Engineer: What is the target, and where is the site?

Analyst: It is an EthD family reductase from a Planctomycetota bacterium, possibly one domain of the protein. The site is mostly helical, with neighbouring strands and a loop. Nothing here is measured: every structure and outcome is a computed prediction.

Engineer: The target sequence is: MFRLTAVYPAADGAKFDWDYYTTKHFDLVREACGPHGLVAAGAVQCVPGPDGSSPPYVAVANIDFESAEKFAAAFPVAAPILMGDIPNFTTIQPIITVGPVHS

The starting binder, a nanobody, is: EVQLQASGGGLVQAGGSLRLSCAASGSGYNFNSMAWYRQSPGKERELVAKSMFEVLKYADSVKGRFTISNDAAKNTVDLQMNSLKPEDTAVYYCNAFAWNFRGSPFDARDVWGQGTQVTVSS

Here is the predicted structure of the unmutated complex.
Amino acid sequence: MFRLTAVYPAADGAKFDWDYYTTKHFDLVREACGPHGLVAAGAVQCVPGPDGSSPPYVAVANIDFESAEKFAAAFPVAAPILMGDIPNFTTIQPIITVGPVHS
Amino acid sequence: EVQLQASGGGLVQAGGSLRLSCAASGSGYNFNSMAWYRQSPGKERELVAKSMFEVLKYADSVKGRFTISNDAAKNTVDLQMNSLKPEDTAVYYCNAFAWNFRGSPFDARDVWGQGTQVTVSS
């Protein structure tokens, strides 16, 4: 399994539209990535930690693909669509990481 | 701005080898997806080899003879061409899918370099 993680760092005055994100944006994720071995797509709405501290991130999303090959096929099609949609739900620039999943 | 510079073409006898190199430049852009294409006279441009997030793909006609490799530190992609045949004669183009997550608006684009001629004599 191969995972893309998008991390949205907390920032003063930044907005994050959870209704749009969990509906419209994730619909685009499923439409663009579904033909390319999409396994799962979801996000964590970050909350204060066990010590009560403010979370360093607003949201952490994971998008899982069957393989690195499937991800590589999806990326040129999906990236322009999904990156272009970000301004519709947040001013935050995500940090993107990718890699094989070890368990 | 994003630019690709290809080099290493030339004339070689059949059975010989050449190494092509492509260097990508563009402040803030990621270049984890680079490829080599070629075009012979009277034919359509075709994929030769592609490196995308270290996943490698080759055209059937070059498998076992050509090797694509990348150097992430230098933003370069090389094509080692061995056992060259006259049918490998073409203009070779490097290609990148470049993206910049730090820009506003976010930018992702398909970028092409200038061609480099490879000629394989019989």

Numbering runs sequentially along each chain, with no antibody scheme. The first step combines V55A in CDR2 with F106S in CDR3. What happens?

Analyst: The modelled interaction gets weaker. Both substitutions remove hydrophobic bulk, but neither the starting design nor the variant can be placed reliably on the target, so contacts offer no explanation. The start remains the parent sequence.

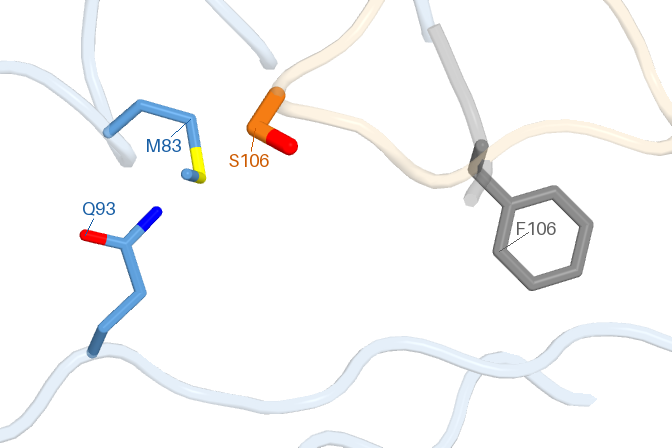
F106S near target Met83 and Gln93, with the old binder laid onto the new pose, the old side chain gray, the new one orange and target residues blue. The close-ups each come from a single predicted structure, whose polar contacts are dashed; the description keeps to bonds found in a majority of the models.

Engineer: What about F97M and F106L, both in CDR3?

Analyst: This pair also weakens the modelled interaction and is dropped. Aliphatic side chains replace aromatic rings, but the binding position is still uncertain, and their effects cannot be separated.

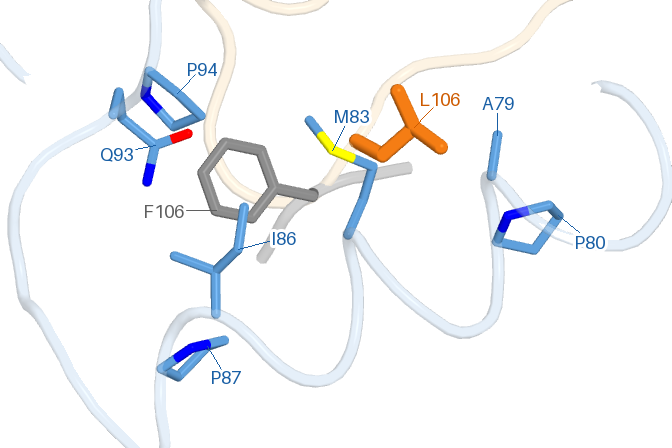
F106L with target Met83, Ile86, Pro87 and Pro94.

Engineer: And M52V in CDR2 with F101L in CDR3?

Analyst: The modelled interaction gets stronger, and a well-defined pose appears. The binder's Val52 rests against the target's Ala72 and Phe75, while its Leu101 meets target Met83 and Pro94. Smaller hydrophobic side chains may fit these nonpolar patches more easily, though neither substitution can be credited alone. Both enter the parent sequence.

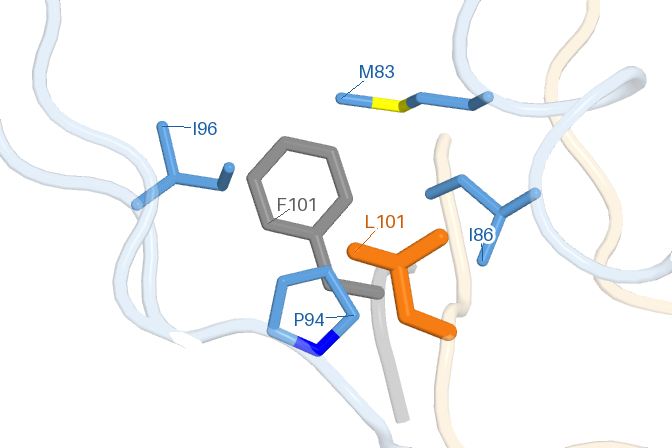
F101L with target Met83, Ile86, Pro94 and Ile96.

Engineer: What does L101W do?

Analyst: It makes the modelled interaction weaker. Leucine lies against target Met83 and Pro94, whereas with tryptophan the pose becomes uncertain. The broad, rigid indole is probably a poor fit for that space, so Leu101 stays.

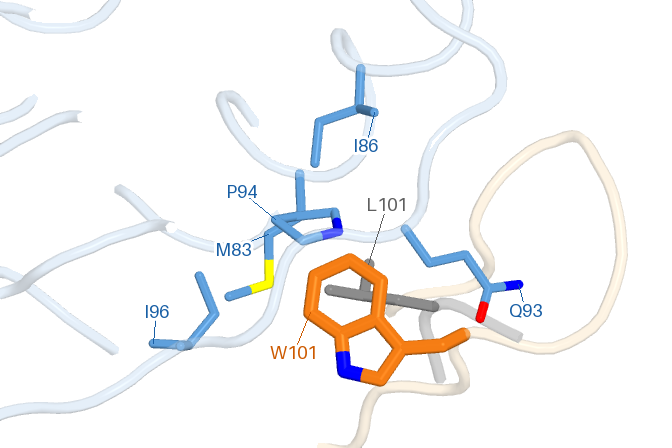
L101W with target Met83, Pro94 and Ile96.

Engineer: How do V52F and F106I fare together?

Analyst: The modelled interaction is much weaker. In the parent sequence, Val52 touches target Ala72 and Phe75, and Phe106 covers target Ile86 and Pro87. The variant has no dependable placement. Crowding at 52 or a changed shape at 106 could be responsible, and neither is kept.

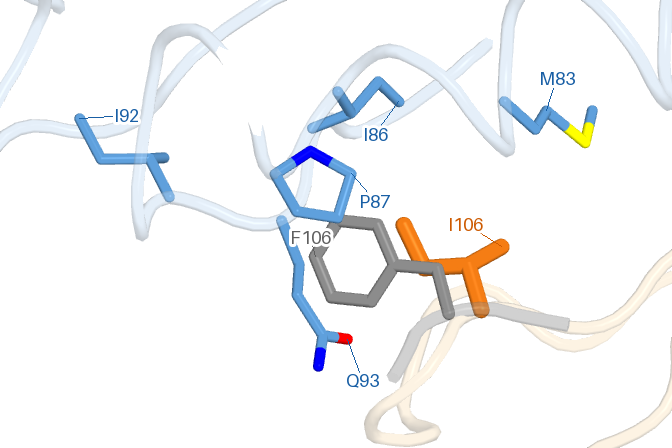
F106I with target Met83, Ile86 and Pro87.

Engineer: What about L101I, which swaps leucine for its isomer?

Analyst: The modelled interaction weakens sharply. The pose that puts Leu101 against target Met83 and Pro94 is no longer well supported. Isoleucine branches closer to the backbone, so shape seems to matter here as well as hydrophobicity. Leucine is retained.

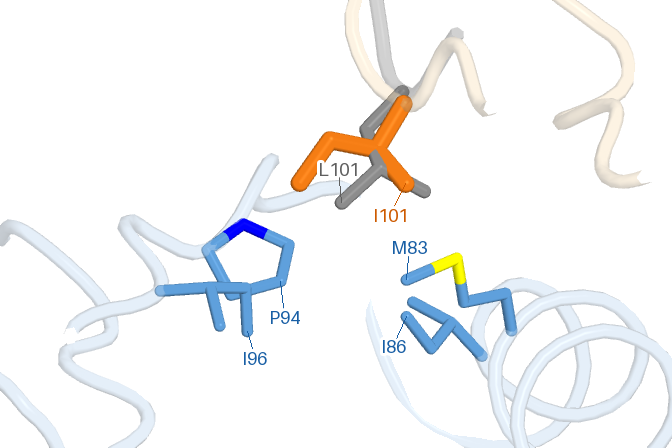
L101I with target Met83, Pro94 and Ile96.

Engineer: Over in CDR1, what comes of S33R?

Analyst: A much weaker modelled interaction. The binder's small Ser33 sits against target Phe75, and with arginine the binder finds no clear position. A long, charged side chain may be hard to accommodate against that nonpolar surface. Serine stays.

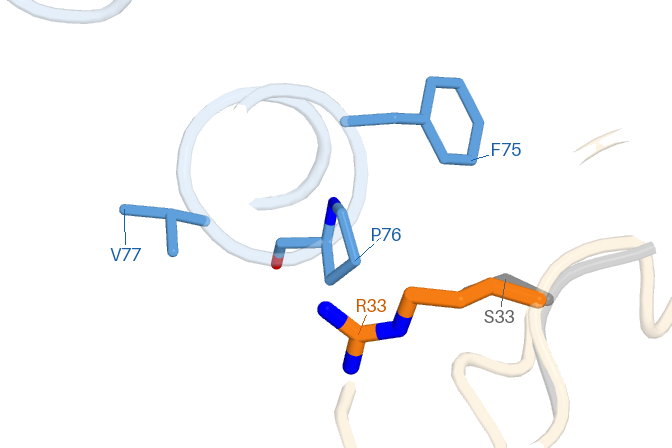
S33R with target Phe75, Pro76 and Val77, the variant laid onto the earlier design's pose.

Engineer: And F97V with R102T in CDR3?

Analyst: The modelled interaction becomes far weaker. Phe97 lies across target Phe75, Ala79 and Pro80, while Arg102 touches target Gln93 and hydrogen-bonds to it through the backbone. The variant cannot be positioned with confidence. Both replacements are short and beta-branched, which might cost reach or alter the loop, but the blame cannot be assigned. The parent sequence is unchanged.

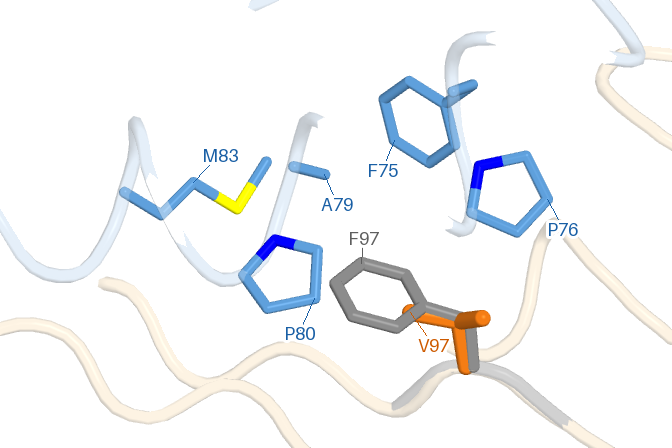
F97V with target Phe75, Ala79 and Pro80, the variant laid onto the earlier design's pose.

Engineer: What does F97M do by itself?

Analyst: The modelled interaction gets much stronger. Where phenylalanine meets target Phe75, Ala79 and Pro80, methionine meets Pro76 and Pro80. Other CDR3 residues gain contacts: Leu101 with target Ile96, Phe106 with Pro94, and Ala108 with Ala79. The flexible side chain plausibly lets the loop settle better against the target.

Met97 joins the parent sequence. It also appears in the second step, with a different background and a partner substitution, which shows how little a paired result can say about one member.

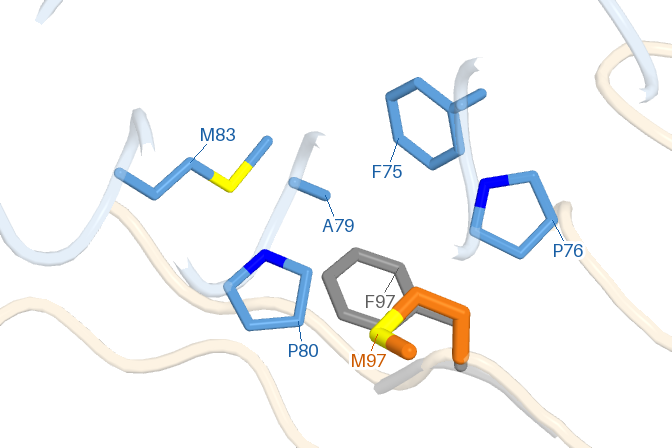
F97M with target Phe75, Pro76, Ala79 and Pro80.

Engineer: What happens with M97G and R102G?

Analyst: They greatly weaken the modelled interaction and are discarded. The parent sequence has Met97 against target Pro76 and Pro80, plus the backbone hydrogen bond from Arg102 to target Gln93, while the variant has no settled pose. Glycine removes the side chains and loosens the backbone, and either effect could matter.

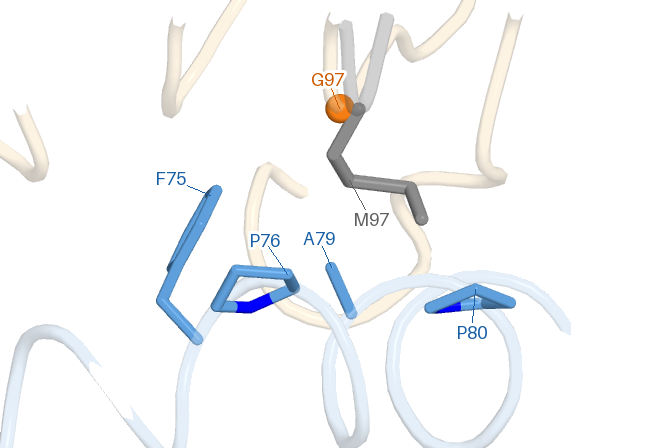
M97G with target Pro76 and Pro80, the variant laid onto the earlier design's pose.

Engineer: How about G103P with A108L, again in CDR3?

Analyst: The modelled interaction comes out much weaker. Position 103 only grazes target Gln93, as glycine or proline. Ala108 nestles against target Ala79, Pro80 and Met83, but leucine keeps only Pro80. The binder's Phe106 gains target Met83 and loses Gln93, while its Trp99 and Leu101 both lose target Ile96. Leucine may be propping the loop away, although the proline could also reshape it. Neither is carried forward.

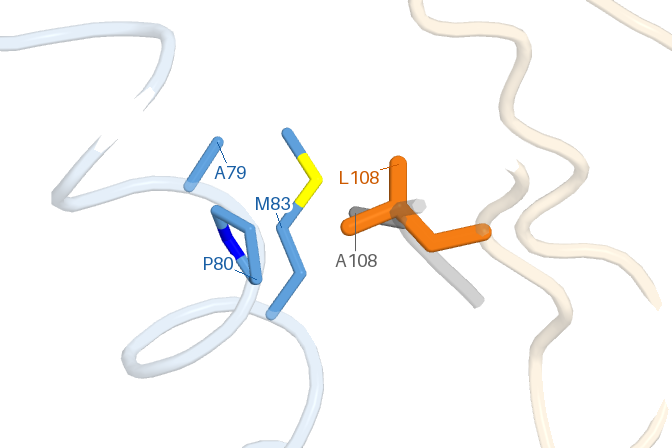
A108L with target Ala79, Pro80 and Met83.

Engineer: And K50Y with V52F in CDR2?

Analyst: Here the modelled interaction is far weaker. Lys50 touches target Ala72 and hydrogen-bonds to its backbone, and Val52 fits against target Phe71, Ala72 and Phe75. With both aromatic rings installed, the placement is unreliable. They may crowd the helix, and tyrosine may not reproduce the lysine's bond. V52F has now fared badly with different partners, which is suggestive without isolating it. Lys50 and Val52 stay.

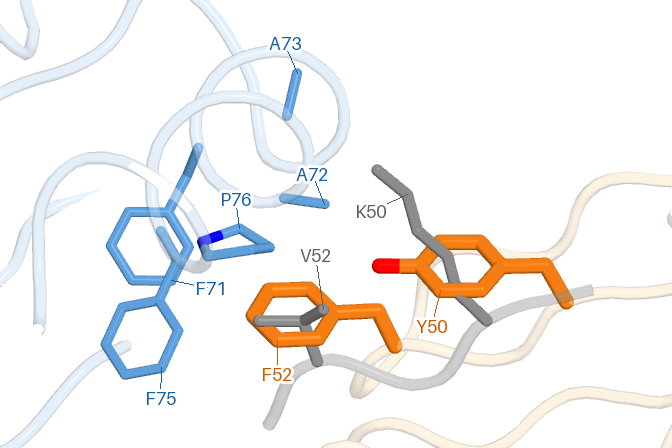
V52F and K50Y with target Phe71, Ala72 and Phe75.

Engineer: What is the effect of F106P?

Analyst: It strengthens the modelled interaction greatly. Phe106 spreads over target Ile86, Pro87, Ile92, Gln93 and Pro94, whereas proline touches just Ile86 and Pro87. The binder's Ala108 also loses target Met83. Added contact therefore does not explain the gain. Proline restricts the backbone and may hold CDR3 in a suitable shape while still offering a nonpolar ring. It becomes part of the parent sequence.

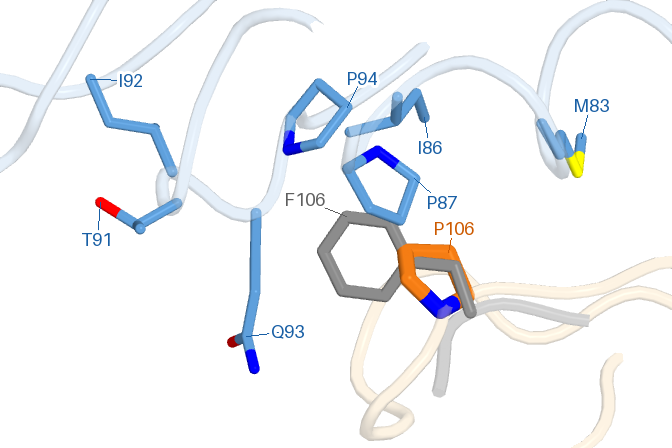
F106P with target Ile86, Pro87, Ile92, Gln93 and Pro94.

Engineer: What if M97F is combined with P105K?

Analyst: The modelled interaction gets much weaker. Phe97 adds target Phe75 and Ala79 to methionine's Pro76 and Pro80. Pro105 brushes target Pro87, but lysine makes no consistent contact. Pro106 trades target Ile86 for Met83, and the hydrogen bonds from Lys50 to target Ala72 and from Arg102 to target Gln93 disappear. Extra local contact seems to come at the expense of the wider fit. That agrees with the earlier preference for Met97, though losing Pro105 may contribute. Both are rejected.

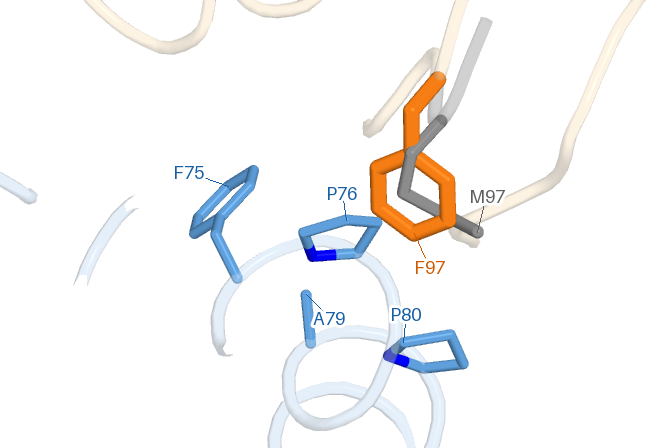
M97F with target Phe75, Pro76, Ala79 and Pro80.

Engineer: How does A108I do?

Analyst: It leaves the modelled interaction far weaker. Alanine touches target Ala79 and Pro80, while isoleucine shifts to Pro80 and Met83. The binder's Met97 gains target Phe75 and Ala79, but its Trp99 and Leu101 lose target Ile96, just as in the step containing A108L. This suggests that bulk at 108 levers the loop off the target's strand. Alanine is kept.

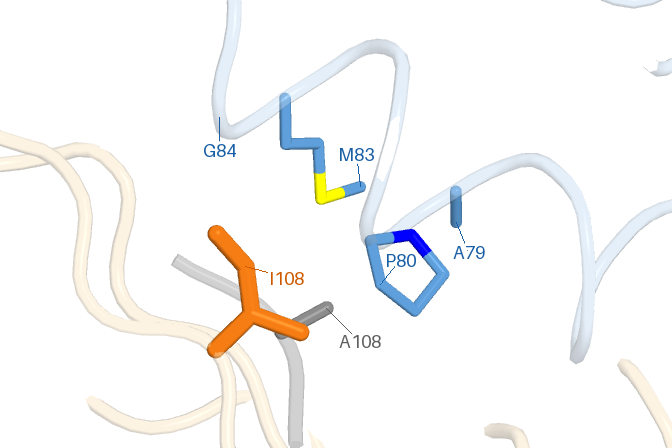
A108I with target Ala79, Pro80 and Met83.

Engineer: And V55L in CDR2 with P106F in CDR3?

Analyst: The modelled interaction weakens greatly. Val55 sits among target Phe2, Ala68 and Ala72, and Pro106 against Ile86 and Pro87, but the variant's pose is unresolved. P106F undoes an earlier gain. However, the previous parent sequence has a defined pose with Phe106 and differs from this variant only at 55, so leucine probably fits poorly there too. Neither is adopted.

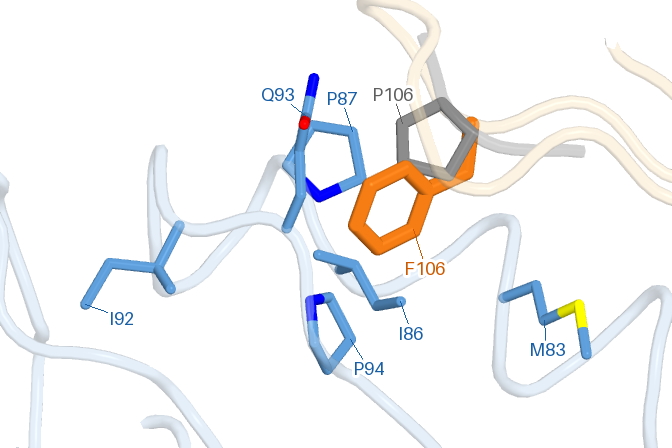
P106F with target Ile86, Pro87 and Gln93, the variant laid onto the earlier design's pose.

Engineer: What about R102K?

Analyst: The modelled interaction is essentially unchanged. Lysine preserves the backbone hydrogen bond to target Gln93 and also rests against that residue. A bond made through the backbone need not depend on arginine's guanidinium group, which may explain the tolerance. With no clear gain, Arg102 remains.

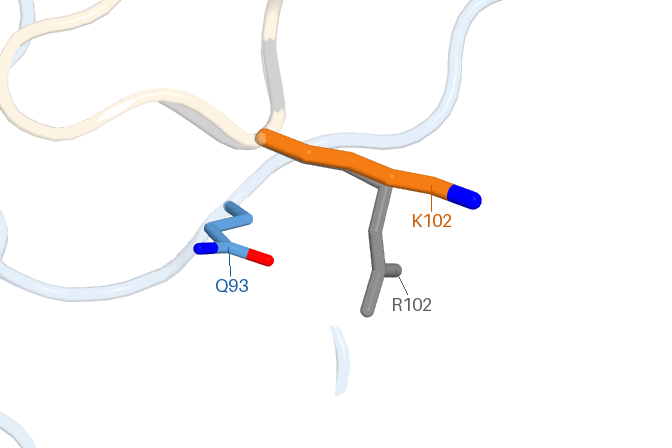
R102K with target Gln93.

Engineer: What does L101R do next door?

Analyst: It makes the modelled interaction much weaker. Leucine contacts target Met83, Pro94 and Ile96, and arginine gives them up for Ile95. The binder's contact with target Pro87 also passes from Pro106 to Pro105, hinting at a shifted loop. A long, charged side chain appears ill suited to this hydrophobic patch, so Leu101 is retained.

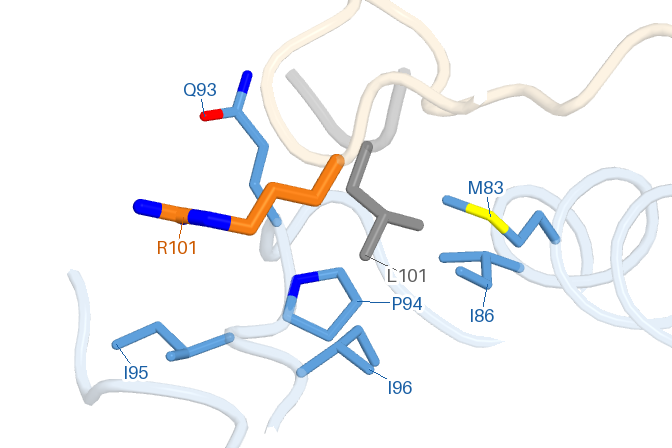
L101R with target Met83, Pro94, Ile95 and Ile96.

Engineer: And S33Y in CDR1?

Analyst: The result is a far weaker modelled interaction. Tyrosine keeps serine's contact with target Phe75 and adds Pro76, but the binder's Lys50 loses its hydrogen bond to the target's Ala72 backbone. Taken with S33R, this suggests there is little room for a large side chain here. Serine stays.

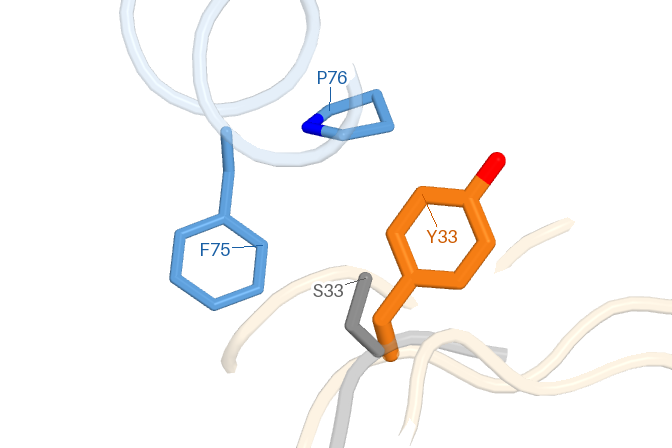
S33Y with target Phe75 and Pro76.

Engineer: Which design is best overall?

Analyst: The one carrying M52V, F97M, F101L and F106P. Its modelled interaction is much stronger than the starting design's, and its interface is predicted with confidence.

Its sequence is: EVQLQASGGGLVQAGGSLRLSCAASGSGYNFNSMAWYRQSPGKERELVAKSVFEVLKYADSVKGRFTISNDAAKNTVDLQMNSLKPEDTAVYYCNAMAWNLRGSPPDARDVWGQGTQVTVSS

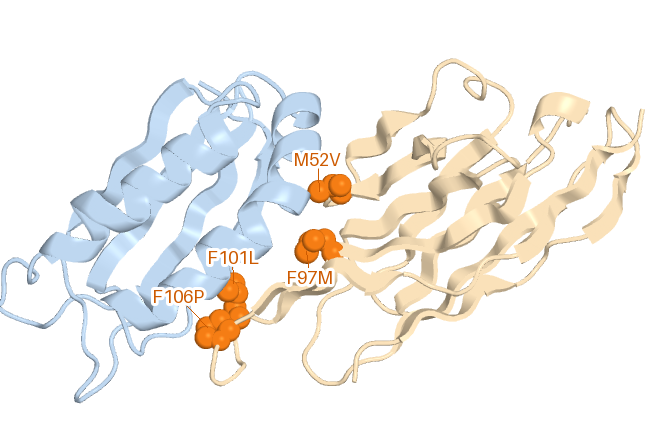
The whole final complex, with the target pale blue, the binder pale orange and side chains that differ from the start as orange spheres.

Engineer: So what does this target want from a binder?

Analyst: The predictions favor a closely fitted, largely hydrophobic surface. In CDR1 and CDR2, that means a small Ser33 against target Phe75, a compact Val52 against Ala72 and Phe75, and Val55 against Phe2, Ala68 and Ala72. Lys50 supplies a hydrogen bond to the target's Ala72 backbone.

In CDR3, they favor a flexible Met97 on target Pro76 and Pro80, Leu101 on Met83, Pro94 and Ile96, a rigid Pro106 on Ile86 and Pro87, and a small Ala108 on Ala79 and Pro80. Either arginine or lysine at 102 supports the backbone bond to target Gln93.

The binder's Phe53 lies against target Phe71, Phe75, Ile96 and Val98, and its Trp99 against Phe75, Met83 and Ile96. These aromatic residues look central, although no step varies them.

The predictions argue against bulk at binder positions 33 and 108, and less directly at 52 and 55, and against tryptophan, isoleucine or arginine at 101. They also disfavor enlarging a side chain for extra local contact when that costs the hydrogen bonds or the contact with target Ile96.